# Substitutions in a nanobody against a bacterial DUF6922 protein

The site on this bacterial DUF6922 domain-containing protein mixes two kinds of chemistry. Hydrophobic side chains from an N-terminal loop and nearby helices lie among lysines and glutamates, so a binder has to cover nonpolar surface while accommodating both charges and exposed backbone. All structures and binding effects described here were computed, and none is an experimental measurement.

Target sequence: MQPIKFNKKLFWDYEISEDDLKKEDFLIFYISKVLNNGTLKDVLEIPIELIEKYIDRLNLSSRVRKFWEWYLRMR

Starting nanobody (VHH, 125 residues): DVQLVESGGGLVQPGGSLRLSCAASGRTISDYATGWFRQAPGKEREFVVAIILYFAIDDAVSLEGRFTISRDNAKNTVYLQINSLRPEDTAVYYCASPGRPYSIRPYRPEQYKYWGQGTLVTVSS

The two are predicted to dock like this:
Amino acid sequence: MQPIKFNKKLFWDYEISEDDLKKEDFLIFYISKVLNNGTLKDVLEIPIELIEKYIDRLNLSSRVRKFWEWYLRMR
Amino acid sequence: DVQLVESGGGLVQPGGSLRLSCAASGRTISDYATGWFRQAPGKEREFVVAIILYFAIDDAVSLEGRFTISRDNAKNTVYLQINSLRPEDTAVYYCASPGRPYSIRPYRPEQYKYWGQGTLVTVSS
């Protein structure tokens, strides 16, 4: 599994530490922010396996959640 | 005792690719950050890229995305893929790991306690 290329621009107004990058809760938060607010390029950096693993714990808008739940089911 | 051993360096032509390896012993590589640095003759050691758990952190602007880090937990090894090699990439490449996991500046070499002995990459003109 390839690591996620961290997009600091999505978090320009946050102070993020190395300790944050090691936390599972931060990973879930990062994926949620990318899927809700990121560009297509940002989304493509997220391994689909991580989206599938965390889908029930992601904090997604209703429209974004419906899309990803449908996509994961159809693949 | 923590040891890091780089390998995979060599002579390559411009435009070529090379994969460097950083094999670790004495710790589980996935529990700590691993950084890659390089040092060209007469220059200071320069940050290339780091992996911290699920994330890769680099200076994509200056390196133009040509450097990709990955990790194989089963082999306890971190890799550095270097694409589109240029003569200015000629350097000794080092992998490094911190003594403690809470370092917040992976681009700073003083945050790293353990260093490999380096592997030489030479890009011919």

Numbering is sequential along each chain and follows no antibody scheme. Every substitution was made in the binder and compared with the current lead, the best design up to that point, which was initially the starting nanobody.

## Trial 1: P101Q

P101Q, in CDR3, was predicted to be deleterious. The backbone of binder Pro101 had hydrogen-bonded to target Lys22. The glutamine variant had no reliable docked structure, so its contacts could not explain the result, and the proline stayed.

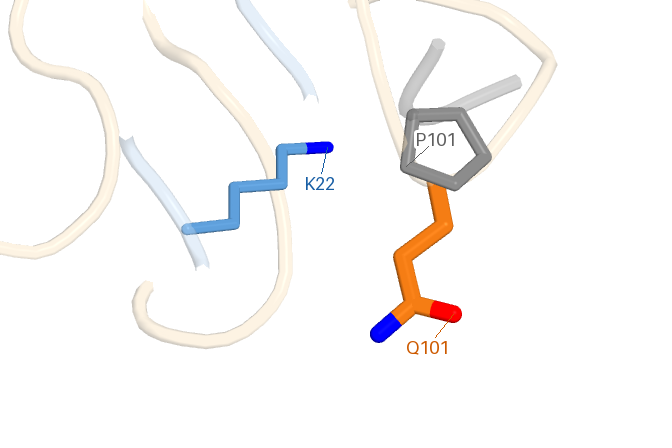
P101Q laid onto the lead's pose near target Lys22, with the old side chain gray, the new one orange and target residues blue. Each close-up shows one of several predicted models, with close polar atoms joined by dashes; a bond that most other predictions lack is treated as absent in the text.

## Trial 2: I57Y

I57Y, in CDR2, underperformed in silico and was dropped. Binder Ile57 had rested against target Leu21, an aliphatic pairing. A longer, rigid tyrosine may have fitted poorly there, although the variant's placement was too uncertain to tell.

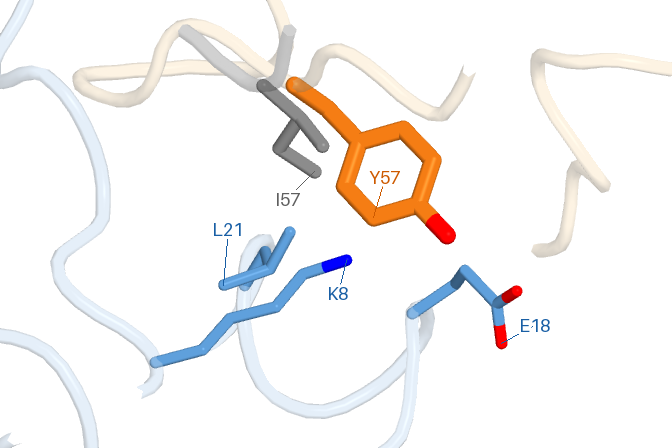
I57Y with target Lys8, Glu18 and Leu21.

## Trial 3: F55G

F55G, in CDR2, was predicted to weaken binding greatly. Binder Phe55 had nestled among target Ile4, Phe6, Leu21, Phe26, Leu27 and Tyr30. Without the ring, no trustworthy complex emerged, suggesting that this hydrophobic pocket anchored the interface. The phenylalanine was retained.

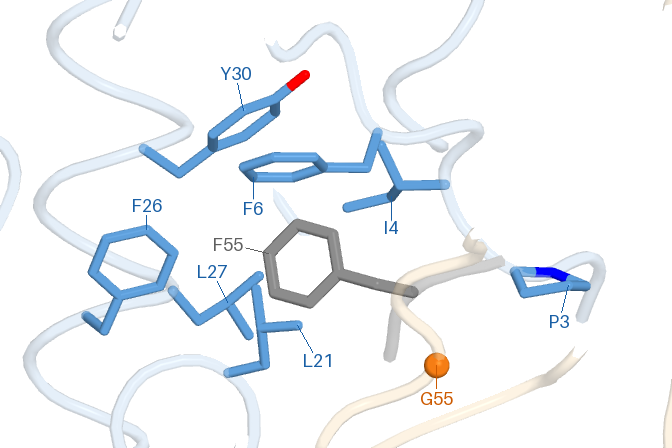
F55G overlaid on the lead's pose, with target Ile4, Phe6, Leu21, Phe26, Leu27 and Tyr30.

## Trial 4: Y54G

Y54G, in CDR2, was expected to hurt badly and was discarded. Binder Tyr54 had touched target Leu27 and formed a main-chain hydrogen bond with target Ile4. Glycine could in principle keep that bond, but the variant did not dock convincingly, perhaps because it lacked the ring's packing or left the loop too flexible.

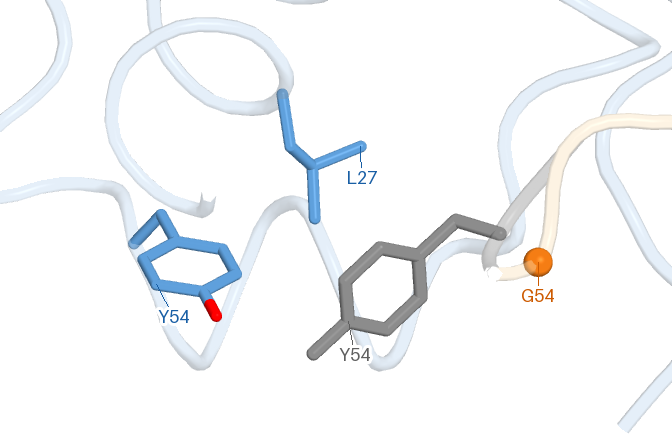
Y54G overlaid on the lead's pose, with Leu27 and the target's own Tyr54.

## Trial 5: A56I and Y102R

Together, A56I in CDR2 and Y102R in CDR3 underperformed in silico. Binder Ala56 had lain against target Pro3 and paired its backbone with target Ile4 and Phe6, while binder Tyr102 only grazed target Asp19 and Lys22. The variant yielded no dependable structure, and neither substitution could be blamed individually. Both were dropped.

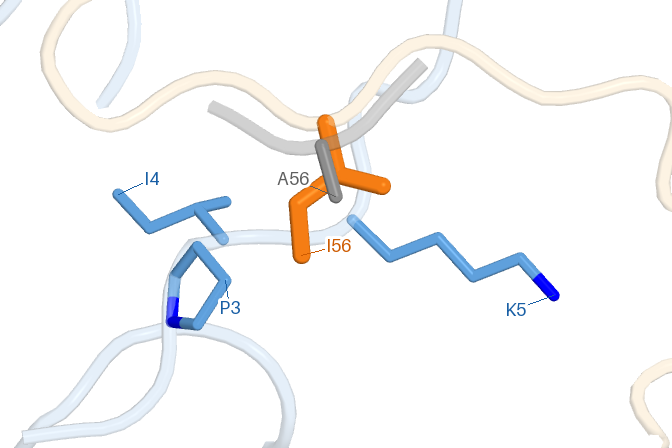
A56I overlaid on the lead's pose, with target Pro3, Ile4 and Lys5.

## Trial 6: L53G

L53G, in CDR2, was predicted to strengthen binding greatly and became the current lead. Binder Leu53 had leaned on target Lys22, whereas glycine only brushed target Leu21 and Lys22. The gain appeared next door: binder Tyr54 formed a main-chain hydrogen bond with target Leu21 and took over the packing against Lys22. Glycine's small size and backbone freedom probably let the loop settle closer.

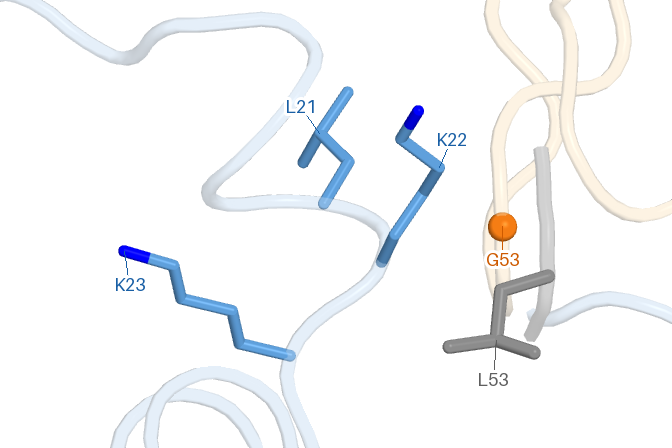
L53G with target Leu21, Lys22 and Lys23.

## Trial 7: F55W

F55W was predicted to be deleterious. Tryptophan reached the same pocket residues as phenylalanine and added a hydrogen bond to the backbone of target Leu21. However, binder Tyr54 lost its own bond to Leu21 and its contact with target Lys22. The larger ring seemed to be accommodated at its neighbor's expense, and the lead was unchanged.

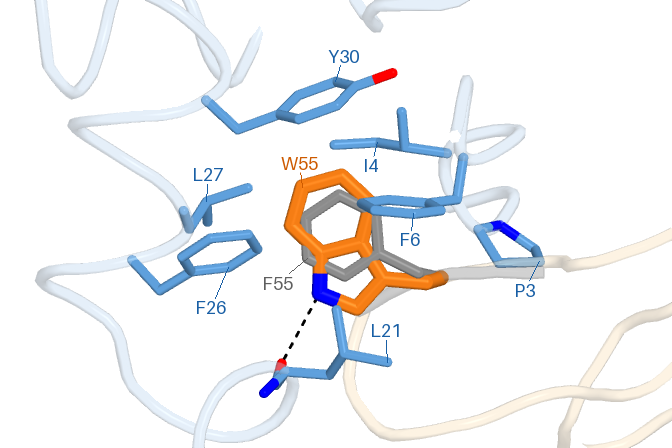
F55W among target Ile4, Phe6, Leu21, Phe26, Leu27 and Tyr30.

## Trial 8: A56Y and P101V

The pair A56Y and P101V outperformed the current lead in silico, and both were carried forward. Binder Tyr56 kept alanine's backbone pairing with target Ile4 and Phe6 and extended its packing from Pro3 to Ile4 and Lys5. Binder Pro101 had by then only skimmed target Glu18, Asp19 and Lys22, and valine skimmed Glu18 alone. The broader coverage by tyrosine was a plausible explanation, but neither substitution was tested separately.

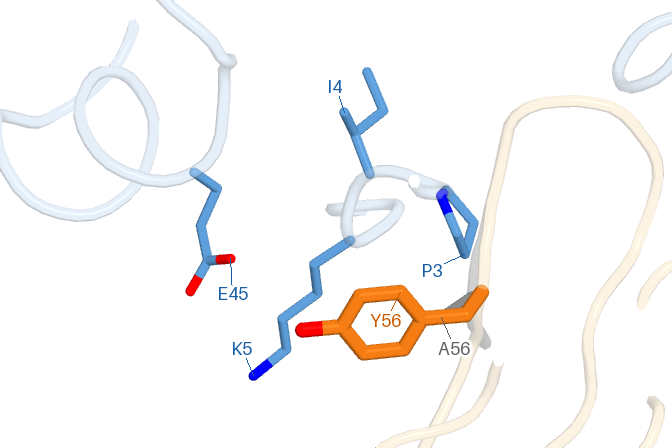
A56Y with target Pro3, Ile4, Lys5 and Glu45.

## Trial 9: F55N

F55N was predicted to be strongly deleterious and was rejected. It replaced the ring in the target's hydrophobic pocket with a small polar amide, and no credible binding mode remained. Asparagine would presumably underfill the pocket and be costly to remove from water.

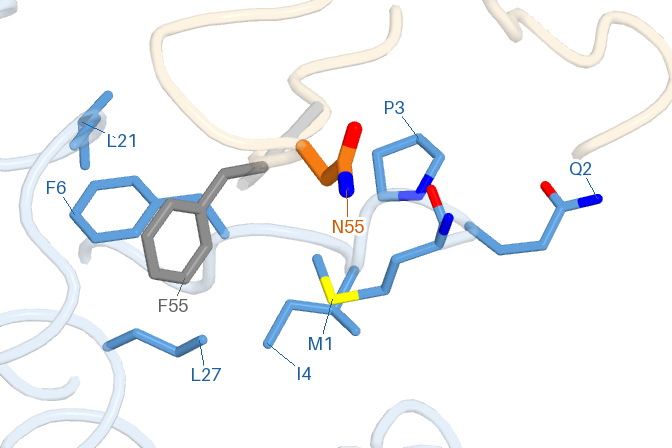
F55N overlaid on the lead's pose, with target residues including Ile4, Phe6, Leu21 and Leu27.

## Trial 10: Y102R

On its own, Y102R was predicted to be neutral and was not adopted. Tyrosine and arginine made the same main-chain hydrogen bond with target Glu18, an interaction that did not involve the side chain. Arginine formed no salt bridge despite the acidic surroundings. This hinted that A56I had been the liability in trial 5, although the lead had changed since then.

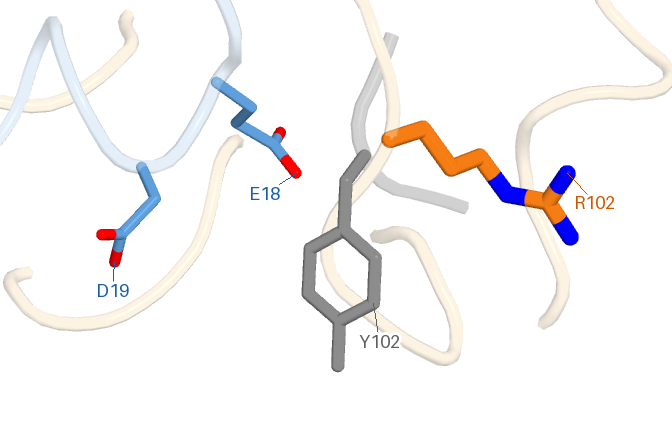
Y102R with target Glu18 and Asp19.

## Trial 11: Y56N and V101I

Combining Y56N with V101I was expected to hurt severely, and neither was kept. Binder Tyr56 had covered target Pro3, Ile4 and Lys5, while binder Val101 had hardly reached target Glu18. Losing the ring looked the likelier cause, but the paired substitutions and the lack of a reliable complex left this unresolved.

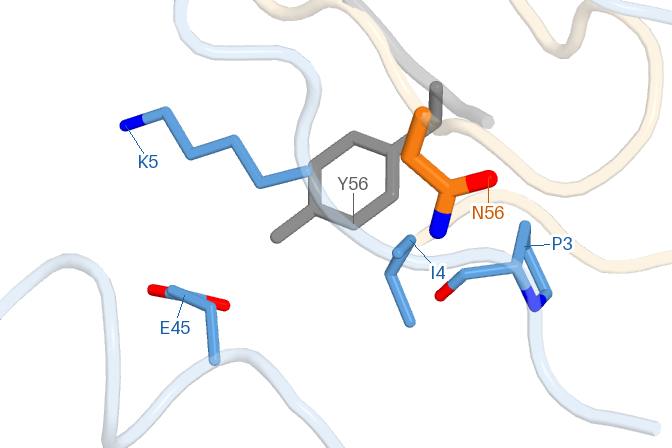
Y56N overlaid on the lead's pose, with target Pro3, Ile4, Lys5 and Glu45.

## Trial 12: Y56E

Y56E was predicted to weaken binding. Glutamate preserved the backbone pairing and still touched target Pro3 and Lys5, but it no longer packed against Ile4. It made no salt bridge with Lys5, and binder Asp58 lost the one it had. This stretch apparently suited a broad ring better than an added negative charge, and tyrosine stayed.

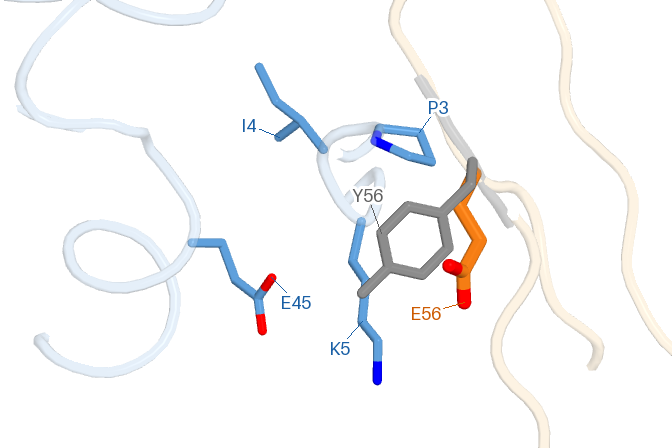
Y56E with target Pro3, Ile4, Lys5 and Glu45.

## Trial 13: G53W

G53W underperformed by a wide margin in silico and was set aside. Tryptophan packed against target Leu21 and Lys23, where glycine had made little contact, and the backbone of binder Asp58 gained a hydrogen bond to target Lys8. Yet binder Tyr54 lost its main-chain bond with target Leu21 and its packing on Lys22 and Glu24. A side chain at position 53 again appeared to keep Tyr54 from seating fully.

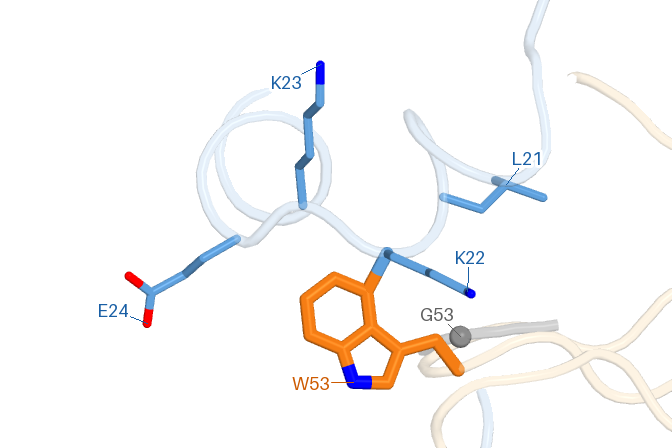
G53W with target Leu21, Lys22, Lys23 and Glu24.

## Trial 14: Y56S and P98T

Y56S together with P98T, in CDR3, was predicted to be deleterious. Serine retained the backbone pairing but packed only against target Pro3, giving up Ile4 and Lys5. Threonine hydrogen-bonded to target Glu18, which binder Pro98 had scarcely touched. The lost packing may have outweighed the new bond, though the effects were not separated. Both were discarded.

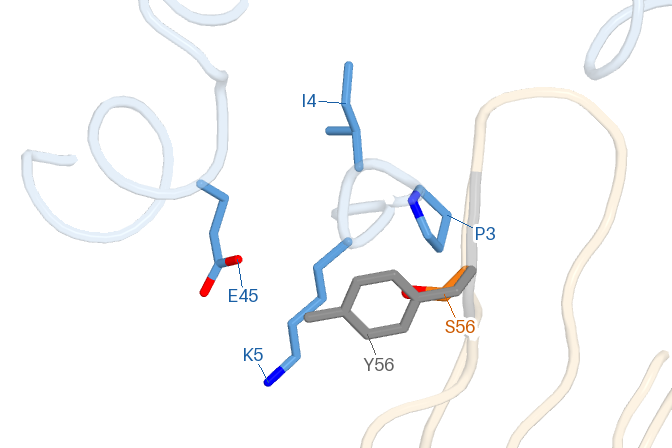
Y56S with target Pro3, Ile4, Lys5 and Glu45.

## Trial 15: I51L

I51L, in CDR2, performed about as well as the current lead in silico. Both isomers packed against target Pro3, suggesting that this contact was insensitive to where the side chain branched. Isoleucine was retained.

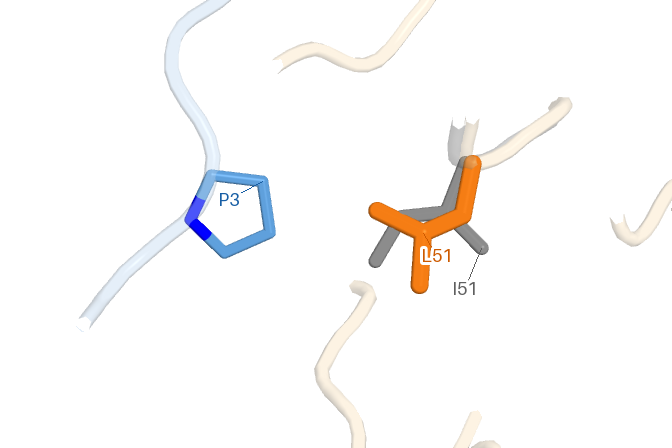
I51L with target Pro3.

## Trial 16: P98E

P98E was predicted to be beneficial and became the current lead. Where proline had only grazed target Glu18, glutamate formed a salt bridge with target Lys22. Binder Ile52 also gained packing against Lys22, and binder Val101 against Glu18. The new carboxylate sat close to the like charge of Glu18, but the ion pair and added packing apparently outweighed that repulsion.

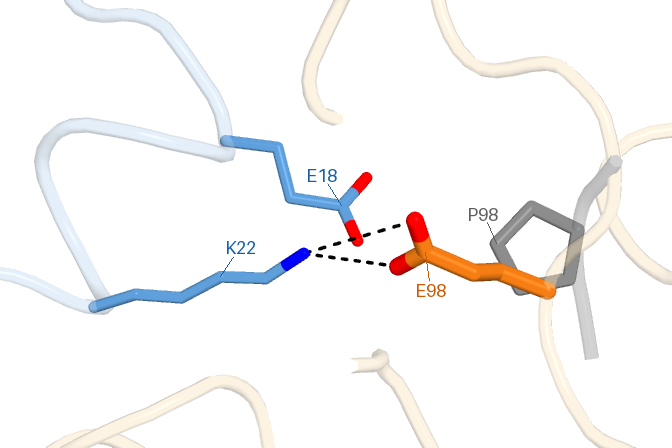
P98E with target Glu18 and Lys22.

## Trial 17: G53L

G53L, which restored the starting residue, was predicted to weaken binding sharply. Leucine again leaned on target Lys22, while binder Tyr54 lost both that contact and its main-chain bond with target Leu21. The backbone of binder Asp31, in CDR1, also lost a hydrogen bond to Lys22. This mirrored trial 6 and supported the idea that position 53 had to leave room. Glycine stayed.

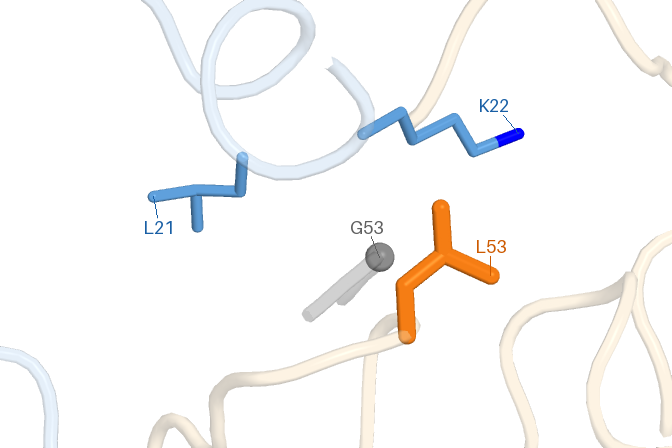
G53L with target Leu21 and Lys22.

## Trial 18: D31E and F55Y

D31E and F55Y jointly underperformed in silico and were not carried forward. Binder Glu31 kept the backbone hydrogen bond to target Lys22 that aspartate had made. Binder Tyr55 remained in the pocket but lost contact with target Ile4, and binder Ile52 came away from Lys22. A hydroxyl may have suited the nonpolar pocket poorly, although a contribution from D31E could not be excluded.

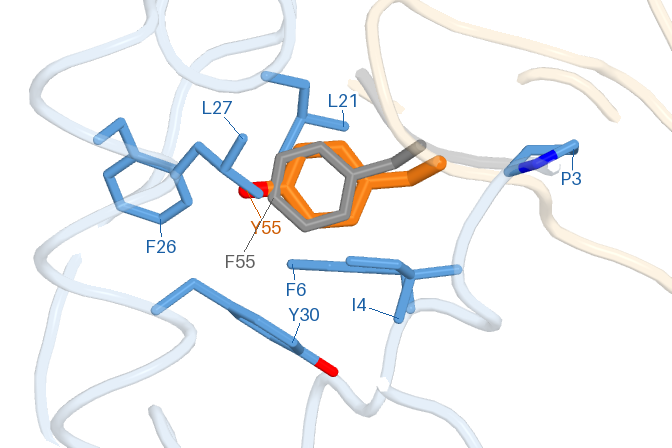
F55Y with target Ile4, Phe6, Leu21, Phe26, Leu27 and Tyr30.

## Trial 19: Y32R and Y54H

Y32R, in CDR1, combined with Y54H was expected to hurt, and the lead stood. Position 32 remained peripheral, trading a slight touch on target Lys22 for one on Glu18. Histidine kept the main-chain bonds with target Ile4 and Leu21, still packed on Lys22 and Leu27, and added a hydrogen bond to the Lys22 backbone. It gave up tyrosine's contacts with target Met1, Lys23 and Glu24.

Elsewhere, binder Ile52 and Ile57 lost their packing on target Lys22 and Phe6, respectively. Binder Tyr107 gained a hydrogen bond to target Lys8, and binder Glu98 no longer crowded Glu18. Reduced packing may have dominated, but neither substitution was isolated.

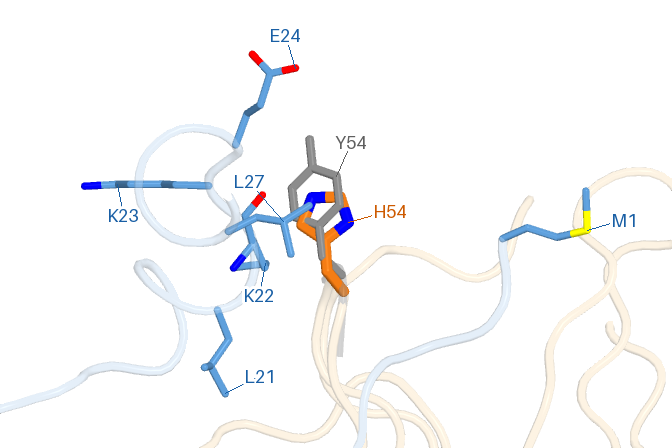
Y54H with target Met1, Leu21, Lys22, Lys23, Glu24 and Leu27.

## The best design

The best design was the lead from trial 16, carrying L53G, A56Y, P98E and P101V. It far outperformed the starting nanobody in silico, and its interface was predicted with confidence.

Final sequence: DVQLVESGGGLVQPGGSLRLSCAASGRTISDYATGWFRQAPGKEREFVVAIIGYFYIDDAVSLEGRFTISRDNAKNTVYLQINSLRPEDTAVYYCASEGRVYSIRPYRPEQYKYWGQGTLVTVSS

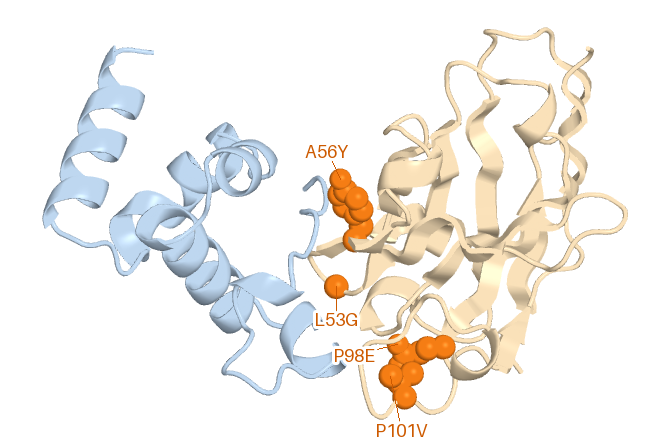
The final complex, with the target pale blue, the binder pale orange and side chains that differ from the start shown as orange spheres.

## What the target wants from a binder

The predictions favored an interface carried by CDR2, with Gly53 followed by the aromatic run Tyr54, Phe55 and Tyr56. Phenylalanine best suited the pocket formed by target Ile4, Phe6, Leu21, Phe26, Leu27 and Tyr30. The flanking tyrosines supplied broad packing and paired their backbones with target Ile4, Phe6 and Leu21. Glycine appeared to give Tyr54 the room to do so fully.

Around this core, the models favored an acidic residue at binder position 98 to meet target Lys22, with binder Asp58 pairing with target Lys5. Binder Ile52, Ile57, Val101 and Ile104 added aliphatic packing, although Ile52 and Ile104 were never varied. Position 51 tolerated leucine, and position 102 tolerated arginine.

The predictions disfavored bulk at position 53, glycine at 54, a smaller, more polar or larger residue at 55, glutamate at 56, tyrosine at 57 and glutamine at 101. Small polar residues at 56 also fared poorly, though only in combinations. Overall, they favored preserving the fit of the whole loop over adding a contact that displaced a neighbor.